Interviewer: How does a binder cover a patch of small, greasy side chains and a tryptophan while satisfying the charges around its rim? That is the problem posed by this site on a DUF982 domain-containing protein from Bradyrhizobium.

The target is: MGWSAPFDTPIALPGRRELVTLRDAGAYIAALPTATQHRTEWQAAAEALLLVAEGGGDPMLARIGMMRALNAGKPAPVAEPRRKRARTYRLIR

The starting minibinder, of 85 residues, is: SEEEEAEEEEERGLPLTLRISYRLKRRAKRLLAAGKLSDEKAKETRKMIKKLEKIIKKVEGKKKVSDEDAEKAFDVIEEADDAIN

Computed backbone of the complex, before any changes:
Amino acid sequence: MGWSAPFDTPIALPGRRELVTLRDAGAYIAALPTATQHRTEWQAAAEALLLVAEGGGDPMLARIGMMRALNAGKPAPVAEPRRKRARTYRLIR
Amino acid sequence: SEEEEAEEEEERGLPLTLRISYRLKRRAKRLLAAGKLSDEKAKETRKMIKKLEKIIKKVEGKKKVSDEDAEKAFDVIEEADDAIN
């Protein structure tokens, strides 16, 4: 019933894709690998989404859950594992 | 209710498509059992249960479903949600 409700602002995804409605967010989660869906952040996003879609809550709650889950998977600006870099030449040292 | 809360707790760990499909199927079965639906509504409700069962069978046990299959599953979910709720 509420699955057609739009977010206040579409959720931007990589590749110029957008999630406009709760239904779009649901389909996005559904297409994630099952192991990813089991991660705590995606479980929380799914819970918030269901609460709003079925219970008529504020779509902003679902949006927040989605953004937290999407951001949790993003690499921070952290150096790559430097242990794989050149200074590890124990074969000649 | 206690019964409804227990069922929701058991479903909480499932992939989203399965969680929603089981919830809708359970609700549809309860509507049929109540015996208050017209013959036409009961027929449509049984049809929706069959569609939901097909989705469950298609996605259960898979490590990932395609974007296309997820979209198709949610088309059925929305249709069933509109018909049942």
């Amino acid at each position: 019933m509420g699955w057609s409700a739009p977010f206040d602002t579409p959720i931007a995804l990589p590749g110029r894709r957008e999630l406009v409605t709760l239904r779009d967010a649901g389909a996005y989660i559904a297409a994630l690998p099952t192991a990813t869906q089991h991660r705590t952040e995606w479980q929380a996003a799914a819970e918030a989404l269901l609460l709003v879609a079925e219970g008529g809550g504020d779509p902003m709650l679902a949006r927040i859950g989605m953004m937290r889950a999407l951001n949790a998977g993003k690499p921070a600006p952290v150096a790559e594992p430097r242990r794989k870099r050149a200074r590890t030449y124990r074969l000649i040292r | 209710s206690e019964e409804e809360e227990a069922e929701e707790e058991e479903e909480r760990g499932l992939p989203l498509t399965l969680r929603i499909s089981y919830r809708l199927k359970r609700r549809a079965k309860r509507l049929l059992a109540a015996g208050k639906l017209s013959d036409e509504k009961a027929k449509e409700t049984r049809k929706m249960i069959k569609k939901l069962e097909k989705i469950i069978k298609k996605v259960e046990g898979k490590k990932k479903v395609s974007d296309e299959d997820a979209e198709k599953a949610f088309d059925v979910i929305e249709e069933a949600d509109d018909a049942i709720n």

Designer: The binder lays Leu16 and Ile20 from its second helix, and Phe74 from its fourth, against that patch, with salt bridges on either side. All structures and binding changes here come from computed predictions, not measurements. Each trial alters the parent sequence, meaning the best design so far.

Interviewer: Binder Phe74 lies against target Trp3, Arg23, Gly26, Ala27 and Ala30. In the binder's loops, Lys62 makes a backbone hydrogen bond to target Thr34, and Leu14 has no lasting partner. What's the verdict on L14F+K62R+F74P?

Designer: Unfavourable, with far weaker predicted binding. The binder can no longer be placed reliably. Proline probably disturbs the fourth helix while removing a broad aromatic contact, though its effect isn't isolated.

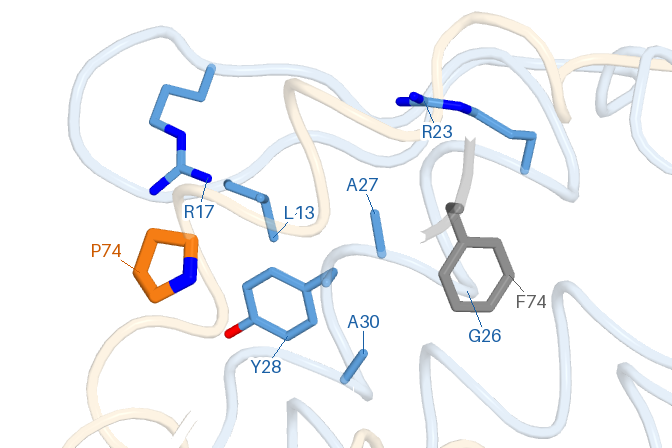
F74P overlaid on the parent's pose near target Gly26, Ala27 and Ala30, with the old side chain gray, the new one orange and target residues blue. The close-ups each come from a single predicted structure, whose polar contacts are dashed; some don't hold up in repeat predictions, and the text doesn't count them.

Interviewer: Binder Thr17 grazes target Ala30, while Glu71 forms a salt bridge and a backbone hydrogen bond with target Arg23. Weaker or stronger: the binder with T17I+E71K?

Designer: Neither, by prediction, so the parent sequence stays. Ile17 settles against target Ala30, Lys71 only brushes target Ala27, and binder Asp75 also loses its bridge to target Arg23. Added packing may offset the lost charge pairing.

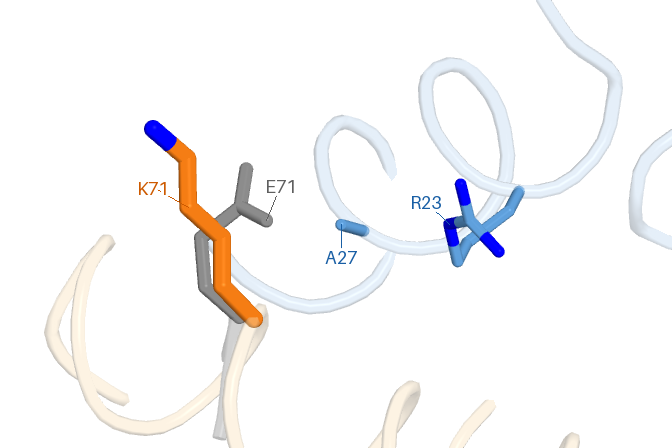
E71K beside target Arg23 and Ala27.

Interviewer: Binder Lys64 hydrogen-bonds to the backbone of target Ala31 and rests on Pro33. Binder Glu78 meets target Trp3 and pairs with Arg23. Should K64L+E78D go into the affinity-maturation round?

Designer: No; it is predicted to undermine binding severely. Leu64 keeps only target Pro33. Asp78 hydrogen-bonds to target Ser4 and touches Arg23, but neither it nor binder Glu71 bridges to that arginine. These contacts don't establish which change is costly.

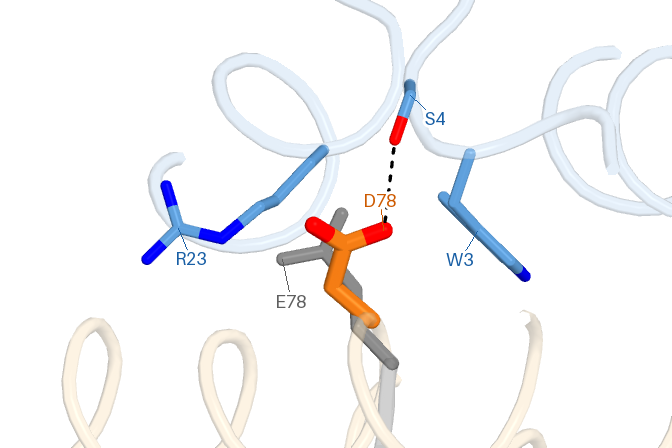
E78D among target Trp3, Ser4 and Arg23.

Interviewer: Consider L14D+L16V+R19P. Binder Leu14 is free of the target, Leu16 nestles against target Gly26, Ile29 and Leu50, and binder Arg19 pairs with target Glu47. Does this raise, lower, or preserve binding?

Designer: It lowers predicted binding sharply, leaving no dependable pose. A proline within the second helix and a shorter side chain at 16 could each unsettle this face.

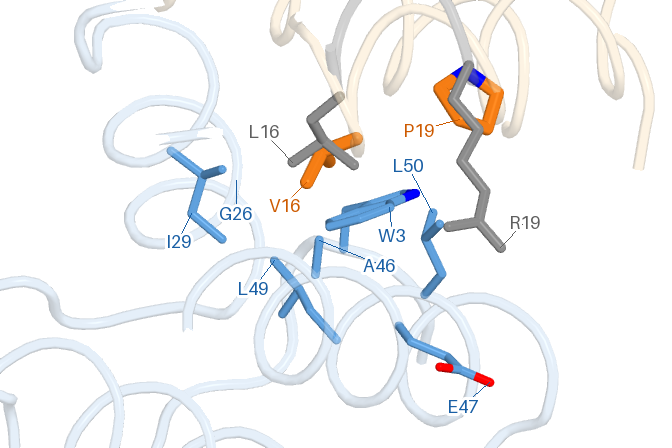
L16V+R19P near target Ile29, Glu47 and Leu50.

Interviewer: Binder Thr17 and loop residue Val65 both skim target Ala30, and binder Glu71 pairs with target Arg23. Does T17I+V65I+E71R represent an improvement?

Designer: No; modelled binding is neither better nor worse. Both isoleucines lean on target Ala30, while Arg71 gives up the salt bridge and grazes target Ala27. The bridge from position 71 seems dispensable, at least alongside extra packing.

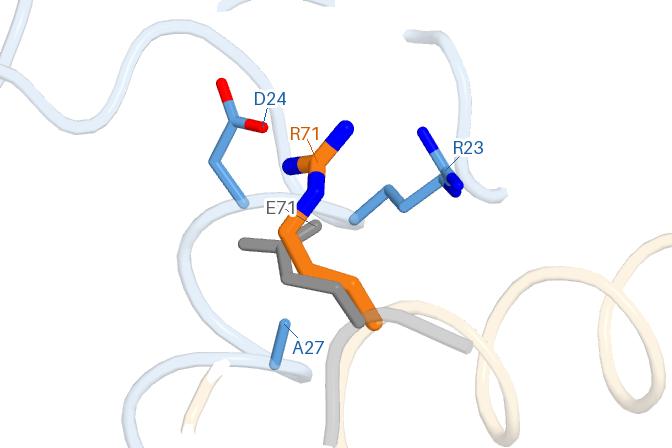
E71R near target Arg23, Asp24 and Ala27.

Interviewer: Along the binder's second helix, Leu16 touches target Gly26, Ile29 and Leu50, binder Thr17 skims target Ala30, and binder Leu24 has no regular contact. What's the verdict on L16F+T17S+L24I?

Designer: Favourable: predicted binding improves, and this becomes the parent sequence. Phe16 keeps target Gly26, Ile29 and a backbone hydrogen bond to Gln37, and trades Leu50 for Trp3, Ala46 and Leu49. Binder Ser17 and Ile24 touch the target only lightly. The larger ring plausibly fills the hydrophobic hollow better, but the three substitutions share the result.

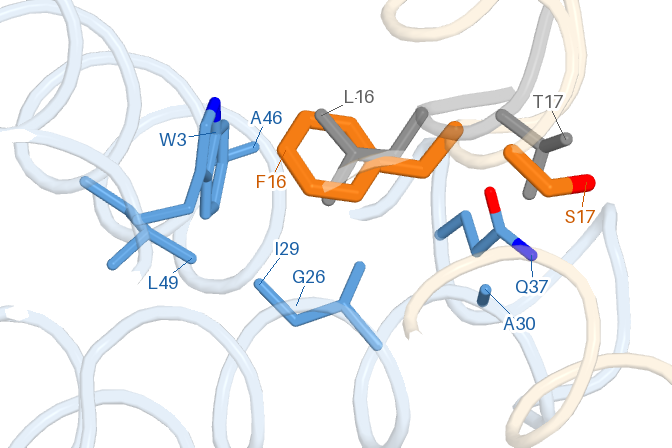
L16F+T17S with target Trp3, Ile29, Ala30, Ala46 and Leu49.

Interviewer: Binder Gly13, in the first helix, brushes target His38. Binder Ser17 skims target Ala30, and Lys64 holds target Ala31 and Pro33. Weaker or stronger: the binder with G13T+S17M+K64F?

Designer: Much weaker, as modelled. Thr13 gains a backbone hydrogen bond to target His38 and Met17 meets target Ala30, but Phe64 scarcely engages. Binder Phe16 and Ile77 both lose target Trp3, so the added bulk may shift how the helices sit.

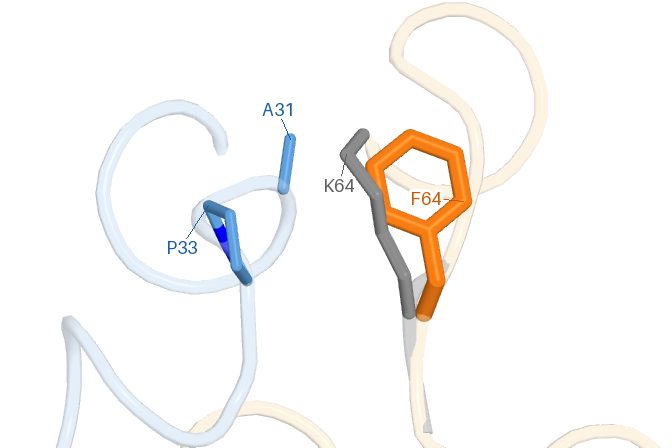
K64F beside target Ala31 and Pro33.

Interviewer: Binder Ile20 contacts target Trp3 and Leu50, Val65 skims target Ala30 and Ala31, and Glu78 now hydrogen-bonds to target Ser4. Should I20M+V65G+E78T go forward to affinity maturation?

Designer: No; computed binding falls a long way. Met20 keeps the same partners, and Thr78 touches target Trp3 and Arg23 without bonding to Ser4. Gly65 loses touch, and binder Lys63 loses its hydrogen bonds to target Thr34. Glycine may loosen the loop, though the other substitutions could contribute.

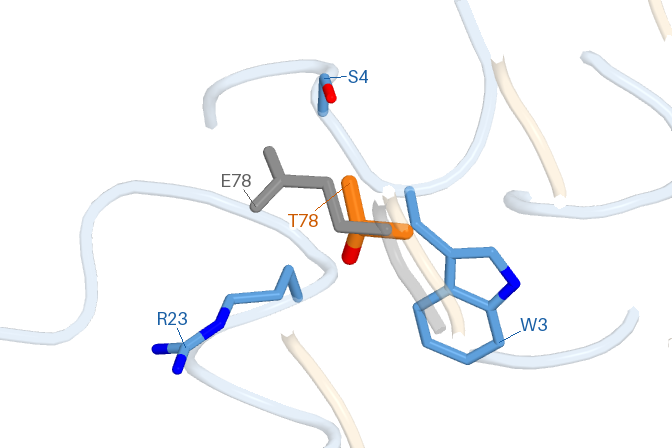
E78T among target Trp3, Ser4 and Arg23.

Interviewer: Consider K63N+D81V. Binder Lys63 bonds through its backbone to target Thr34, while Asp81, in the fourth helix, rests on target Trp3 and hydrogen-bonds to its backbone. Is binding raised, lowered, or preserved?

Designer: Greatly lowered in the prediction, with no trustworthy arrangement of the complex. Valine's side chain cannot hydrogen-bond, so losing that hold on the target backbone is one possible cause.

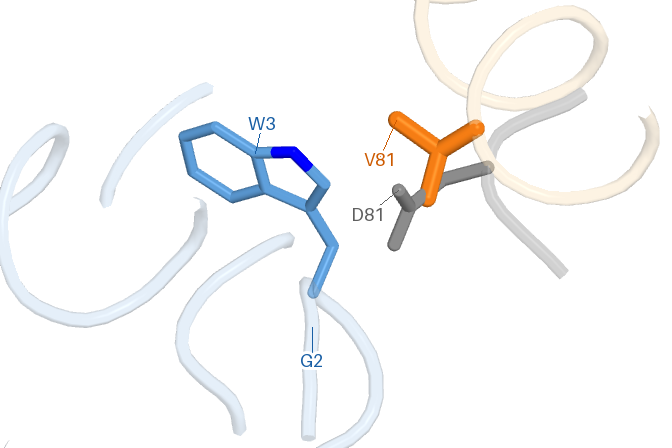
D81V beside target Gly2 and Trp3.

Interviewer: Binder Ile20 sits against target Trp3 and Leu50, and Lys63 has those backbone bonds to target Thr34. Does I20V+K63D represent an improvement?

Designer: Yes, a predicted improvement, and both substitutions join the parent sequence. Val20 keeps target Trp3 but releases Leu50, and Asp63 retains a backbone bond to target Thr34. Binder Phe16 and Arg19 now reach target Leu50, with Phe16 also meeting target Ala30. The smaller valine may let its neighbours settle closer, although the loop's charge reversal could matter too.

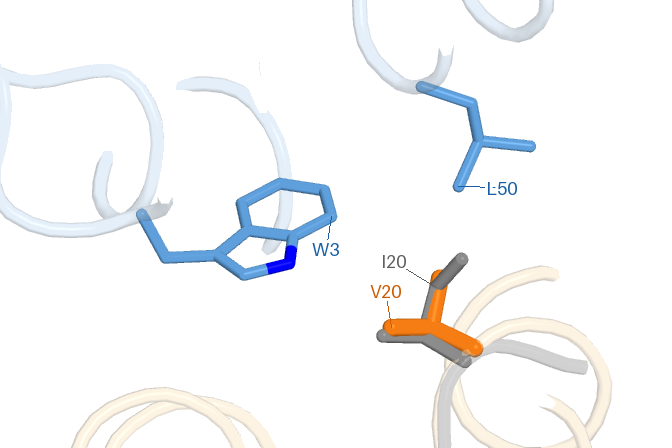
I20V with target Trp3 and Leu50.

Interviewer: The binder's own Arg23 lies on target Leu50 and pairs with Glu54. Binder Ser17 grazes target Ala30, and Lys64 now lacks a steady partner. What's the verdict on S17F+R23I+K64M?

Designer: Unfavourable, with far weaker binding expected. Ile23 keeps the packing but cannot form the salt bridge, which passes to binder Arg27, and binder Asp81 comes near the like-charged target Glu54. Met64 meets target Pro33, and Phe17 takes target Ala30 from binder Phe16. Poorer charge matching and crowding are both plausible.

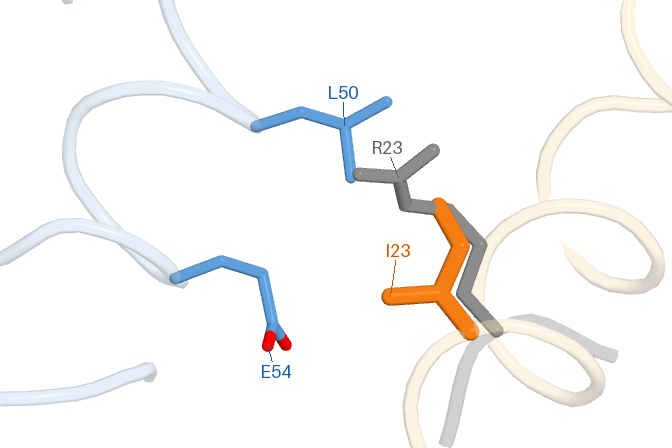
R23I beside target Leu50 and Glu54.

Interviewer: Binder Pro15 brushes target Gln37 from a loop, Asp63 bonds to target Thr34, and Phe74 covers the patch around target Gly26. Weaker or stronger: the binder with P15H+D63G+F74Y?

Designer: Far weaker by prediction, and the pose is too uncertain to read contacts from. Tyrosine's hydroxyl may suit that snug, nonpolar patch poorly, or the loop substitutions may add too much flexibility.

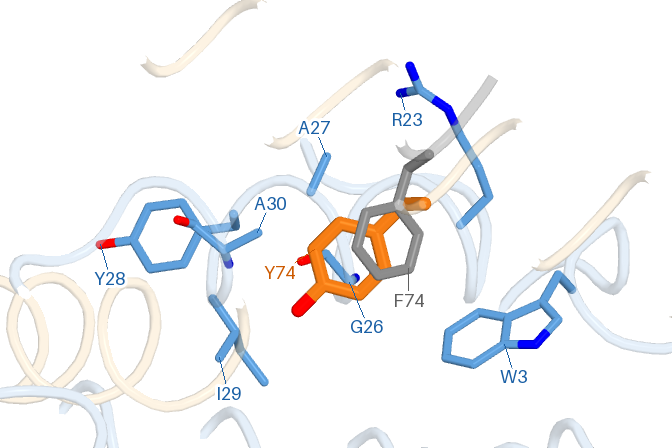
F74Y overlaid on the parent's pose near target Trp3, Gly26, Ala27 and Ala30.

Interviewer: With binder Asp63 on target Thr34, Lys64 unengaged and Phe74 on that same patch, should D63M+K64V+F74W enter affinity maturation?

Designer: No; it is expected to weaken binding. Trp74 covers much the same surface and hydrogen-bonds to the backbone of target Arg23. However, Met63 and Val64 make no lasting contact, and binder Ala70 leaves target Ala30 and Ala31. The bigger ring may prop the helix away.

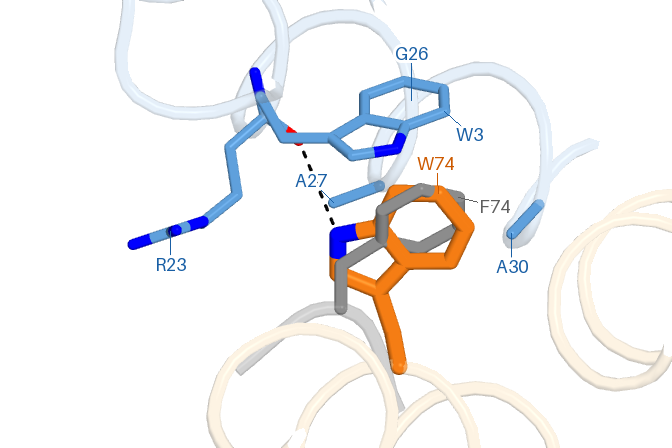
F74W against target Trp3, Arg23, Gly26, Ala27 and Ala30.

Interviewer: Consider R23M+I24K+A70L. Binder Arg23 pairs with target Glu54, Ile24 grazes target Trp3, and Ala70 fits against target Ala30 and Ala31. Does it raise, lower, or preserve binding?

Designer: It lowers modelled binding markedly. Met23 keeps its packing, and binder Lys24 and Arg27 take over the pairing with target Glu54. Leu70 touches only target Ala30, while binder Asp63 and Glu71 lose their bonds to target Thr34 and Arg23. Leucine may be too large for so close an approach, though it isn't tested alone.

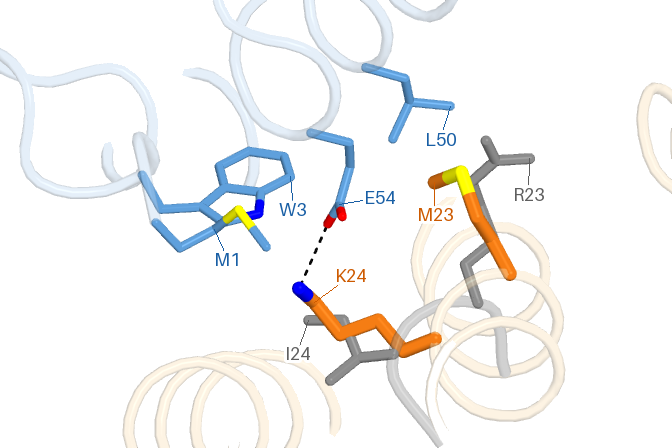
R23M+I24K near target Trp3, Leu50 and Glu54.

Interviewer: Binder Arg12, in the first helix, pairs with target Glu47, and Glu78 contacts target Ser4 and Arg23. Does R12A+E78D represent an improvement?

Designer: No; predicted binding is about the same, and the parent sequence stands. Ala12 merely brushes target Gln43, while Asp78 keeps the hydrogen bond to target Ser4 and touches Trp3 and Arg23. Binder Arg19 still pairs with target Glu47, which may make Arg12 expendable.

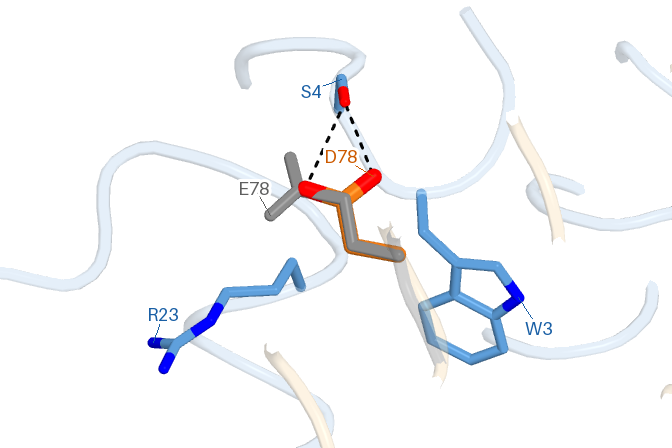
E78D with target Trp3, Ser4 and Arg23.

Interviewer: Binder Lys64 has no settled contact, while Asp81 holds the backbone of target Trp3. What's the verdict on K64W+D81V?

Designer: Unfavourable: computed binding is far weaker, and no convincing complex emerges. Both variants carrying Val81 behave this way, which suggests the aspartate matters, though each has a loop substitution as well.

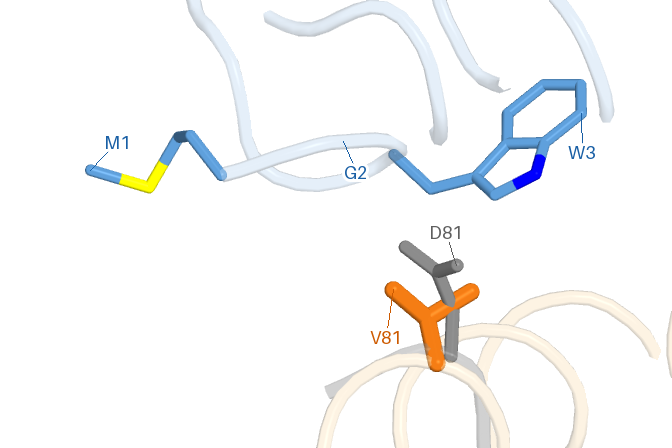
D81V overlaid on the parent's pose beside target Met1, Gly2 and Trp3.

Interviewer: Binder Glu10, in the first helix, makes no regular contact, and Glu78 hydrogen-bonds to target Ser4. Weaker or stronger: the binder with E10A+E78D?

Designer: Neither, as modelled, so it isn't carried forward. Ala10 stays unengaged, and Asp78 retains target Ser4 and Arg23. Binder Glu71 loses its salt bridge and Asp82 its bond to target Ser4, suggesting some slack among these polar contacts.

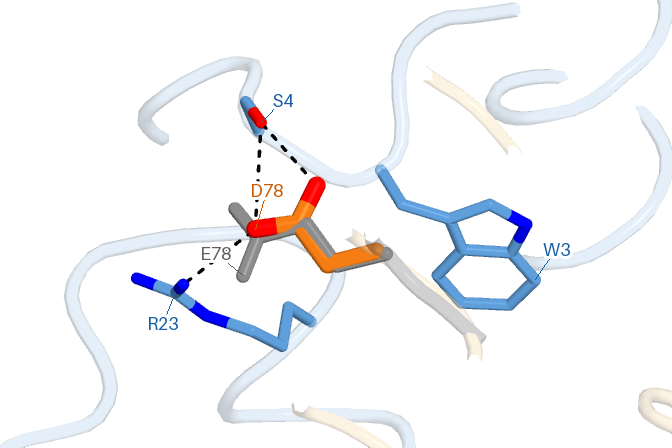
E78D near target Trp3, Ser4 and Arg23.

Interviewer: In the parent sequence, Glu71 bridges to target Arg23, Asp82 bonds to target Ser4, and Lys64 remains free. Should K64I+E71H+D82L go into the affinity-maturation round?

Designer: Optional; predicted binding seems unaffected, and the parent sequence is kept. His71 preserves the backbone hydrogen bond to target Arg23 and rests on Ala27. Leu82 just grazes target Ser4, and Ile64 finds no partner. Neither acidic side chain appears essential.

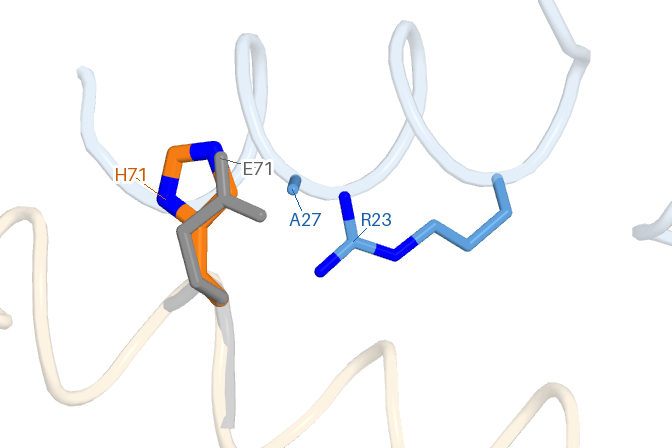
E71H beside target Arg23 and Ala27.

Interviewer: Binder Arg12 and Arg19 both pair with target Glu47, Arg19 also lies on target Leu50, and Val65 skims target Ala30 and Ala31. Does R12Y+R19F+V65M represent an improvement?

Designer: No, a large predicted regression. Phe19 keeps target Leu50, Tyr12 disengages, and Met65 remains peripheral. Binder Phe16 also loses target Ala30 and Leu50. Since removing Arg12 is tolerated in an earlier trial, depriving target Glu47 of both arginines is a likely contributor.

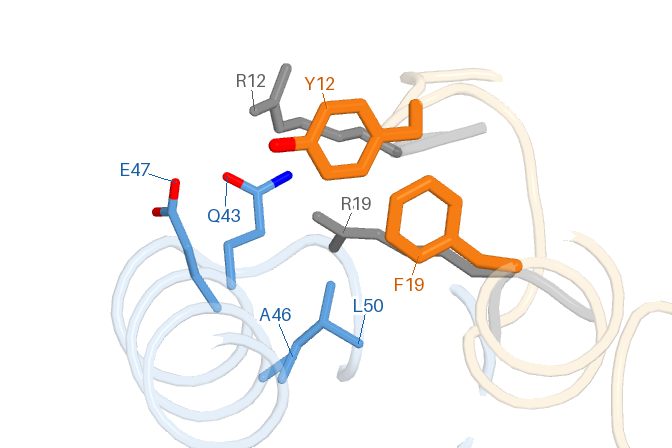
R12Y+R19F near target Gln43, Ala46, Glu47 and Leu50.

Interviewer: Which design comes out best overall?

Designer: The one combining L16F+T17S+L24I with I20V+K63D. It is predicted to bind far better than the starting design, with a confidently modelled interface.

Its sequence is: SEEEEAEEEEERGLPFSLRVSYRIKRRAKRLLAAGKLSDEKAKETRKMIKKLEKIIKKVEGKDKVSDEDAEKAFDVIEEADDAIN

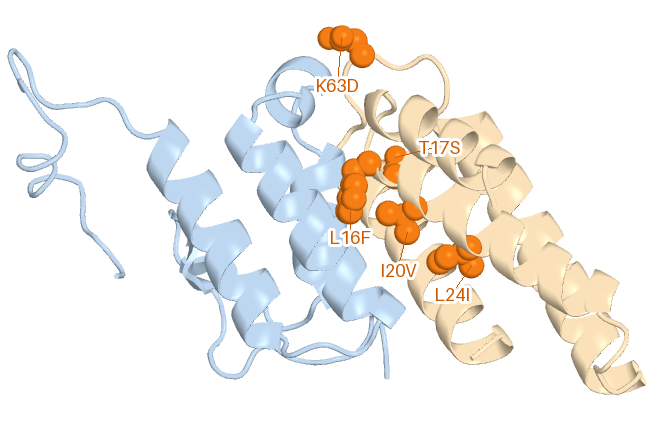
The final complex, with the target pale blue, the binder pale orange and side chains that differ from the start as orange spheres.

Interviewer: What does this target want from a binder?

Designer: The predictions favour a closely fitted hydrophobic centre, bearing in mind that every substitution comes in a group. Phenylalanine at binder position 16 spans the hollow lined by target Trp3, Ile29 and Leu49, with a compact valine at 20 beside it. Binder Phe74 and a small Ala70 suit the flat stretch from target Gly26 to Ala31.

Around that centre, they favour binder arginines at 19 and 23 facing target Glu47 and Glu54, an aspartate at 81 for the backbone of target Trp3, and a loop that brings the backbone at 63 to target Thr34. Binder positions 12, 71 and 82 look more forgiving, and 78 can take aspartate in the improved design.

The variants predicted to fare poorly suggest avoiding proline in the contacting helices, glycine in the loop at 63 or 65, extra bulk at 70 or 74, and hydrophobic replacements for binder Arg19, Arg23 or Asp81.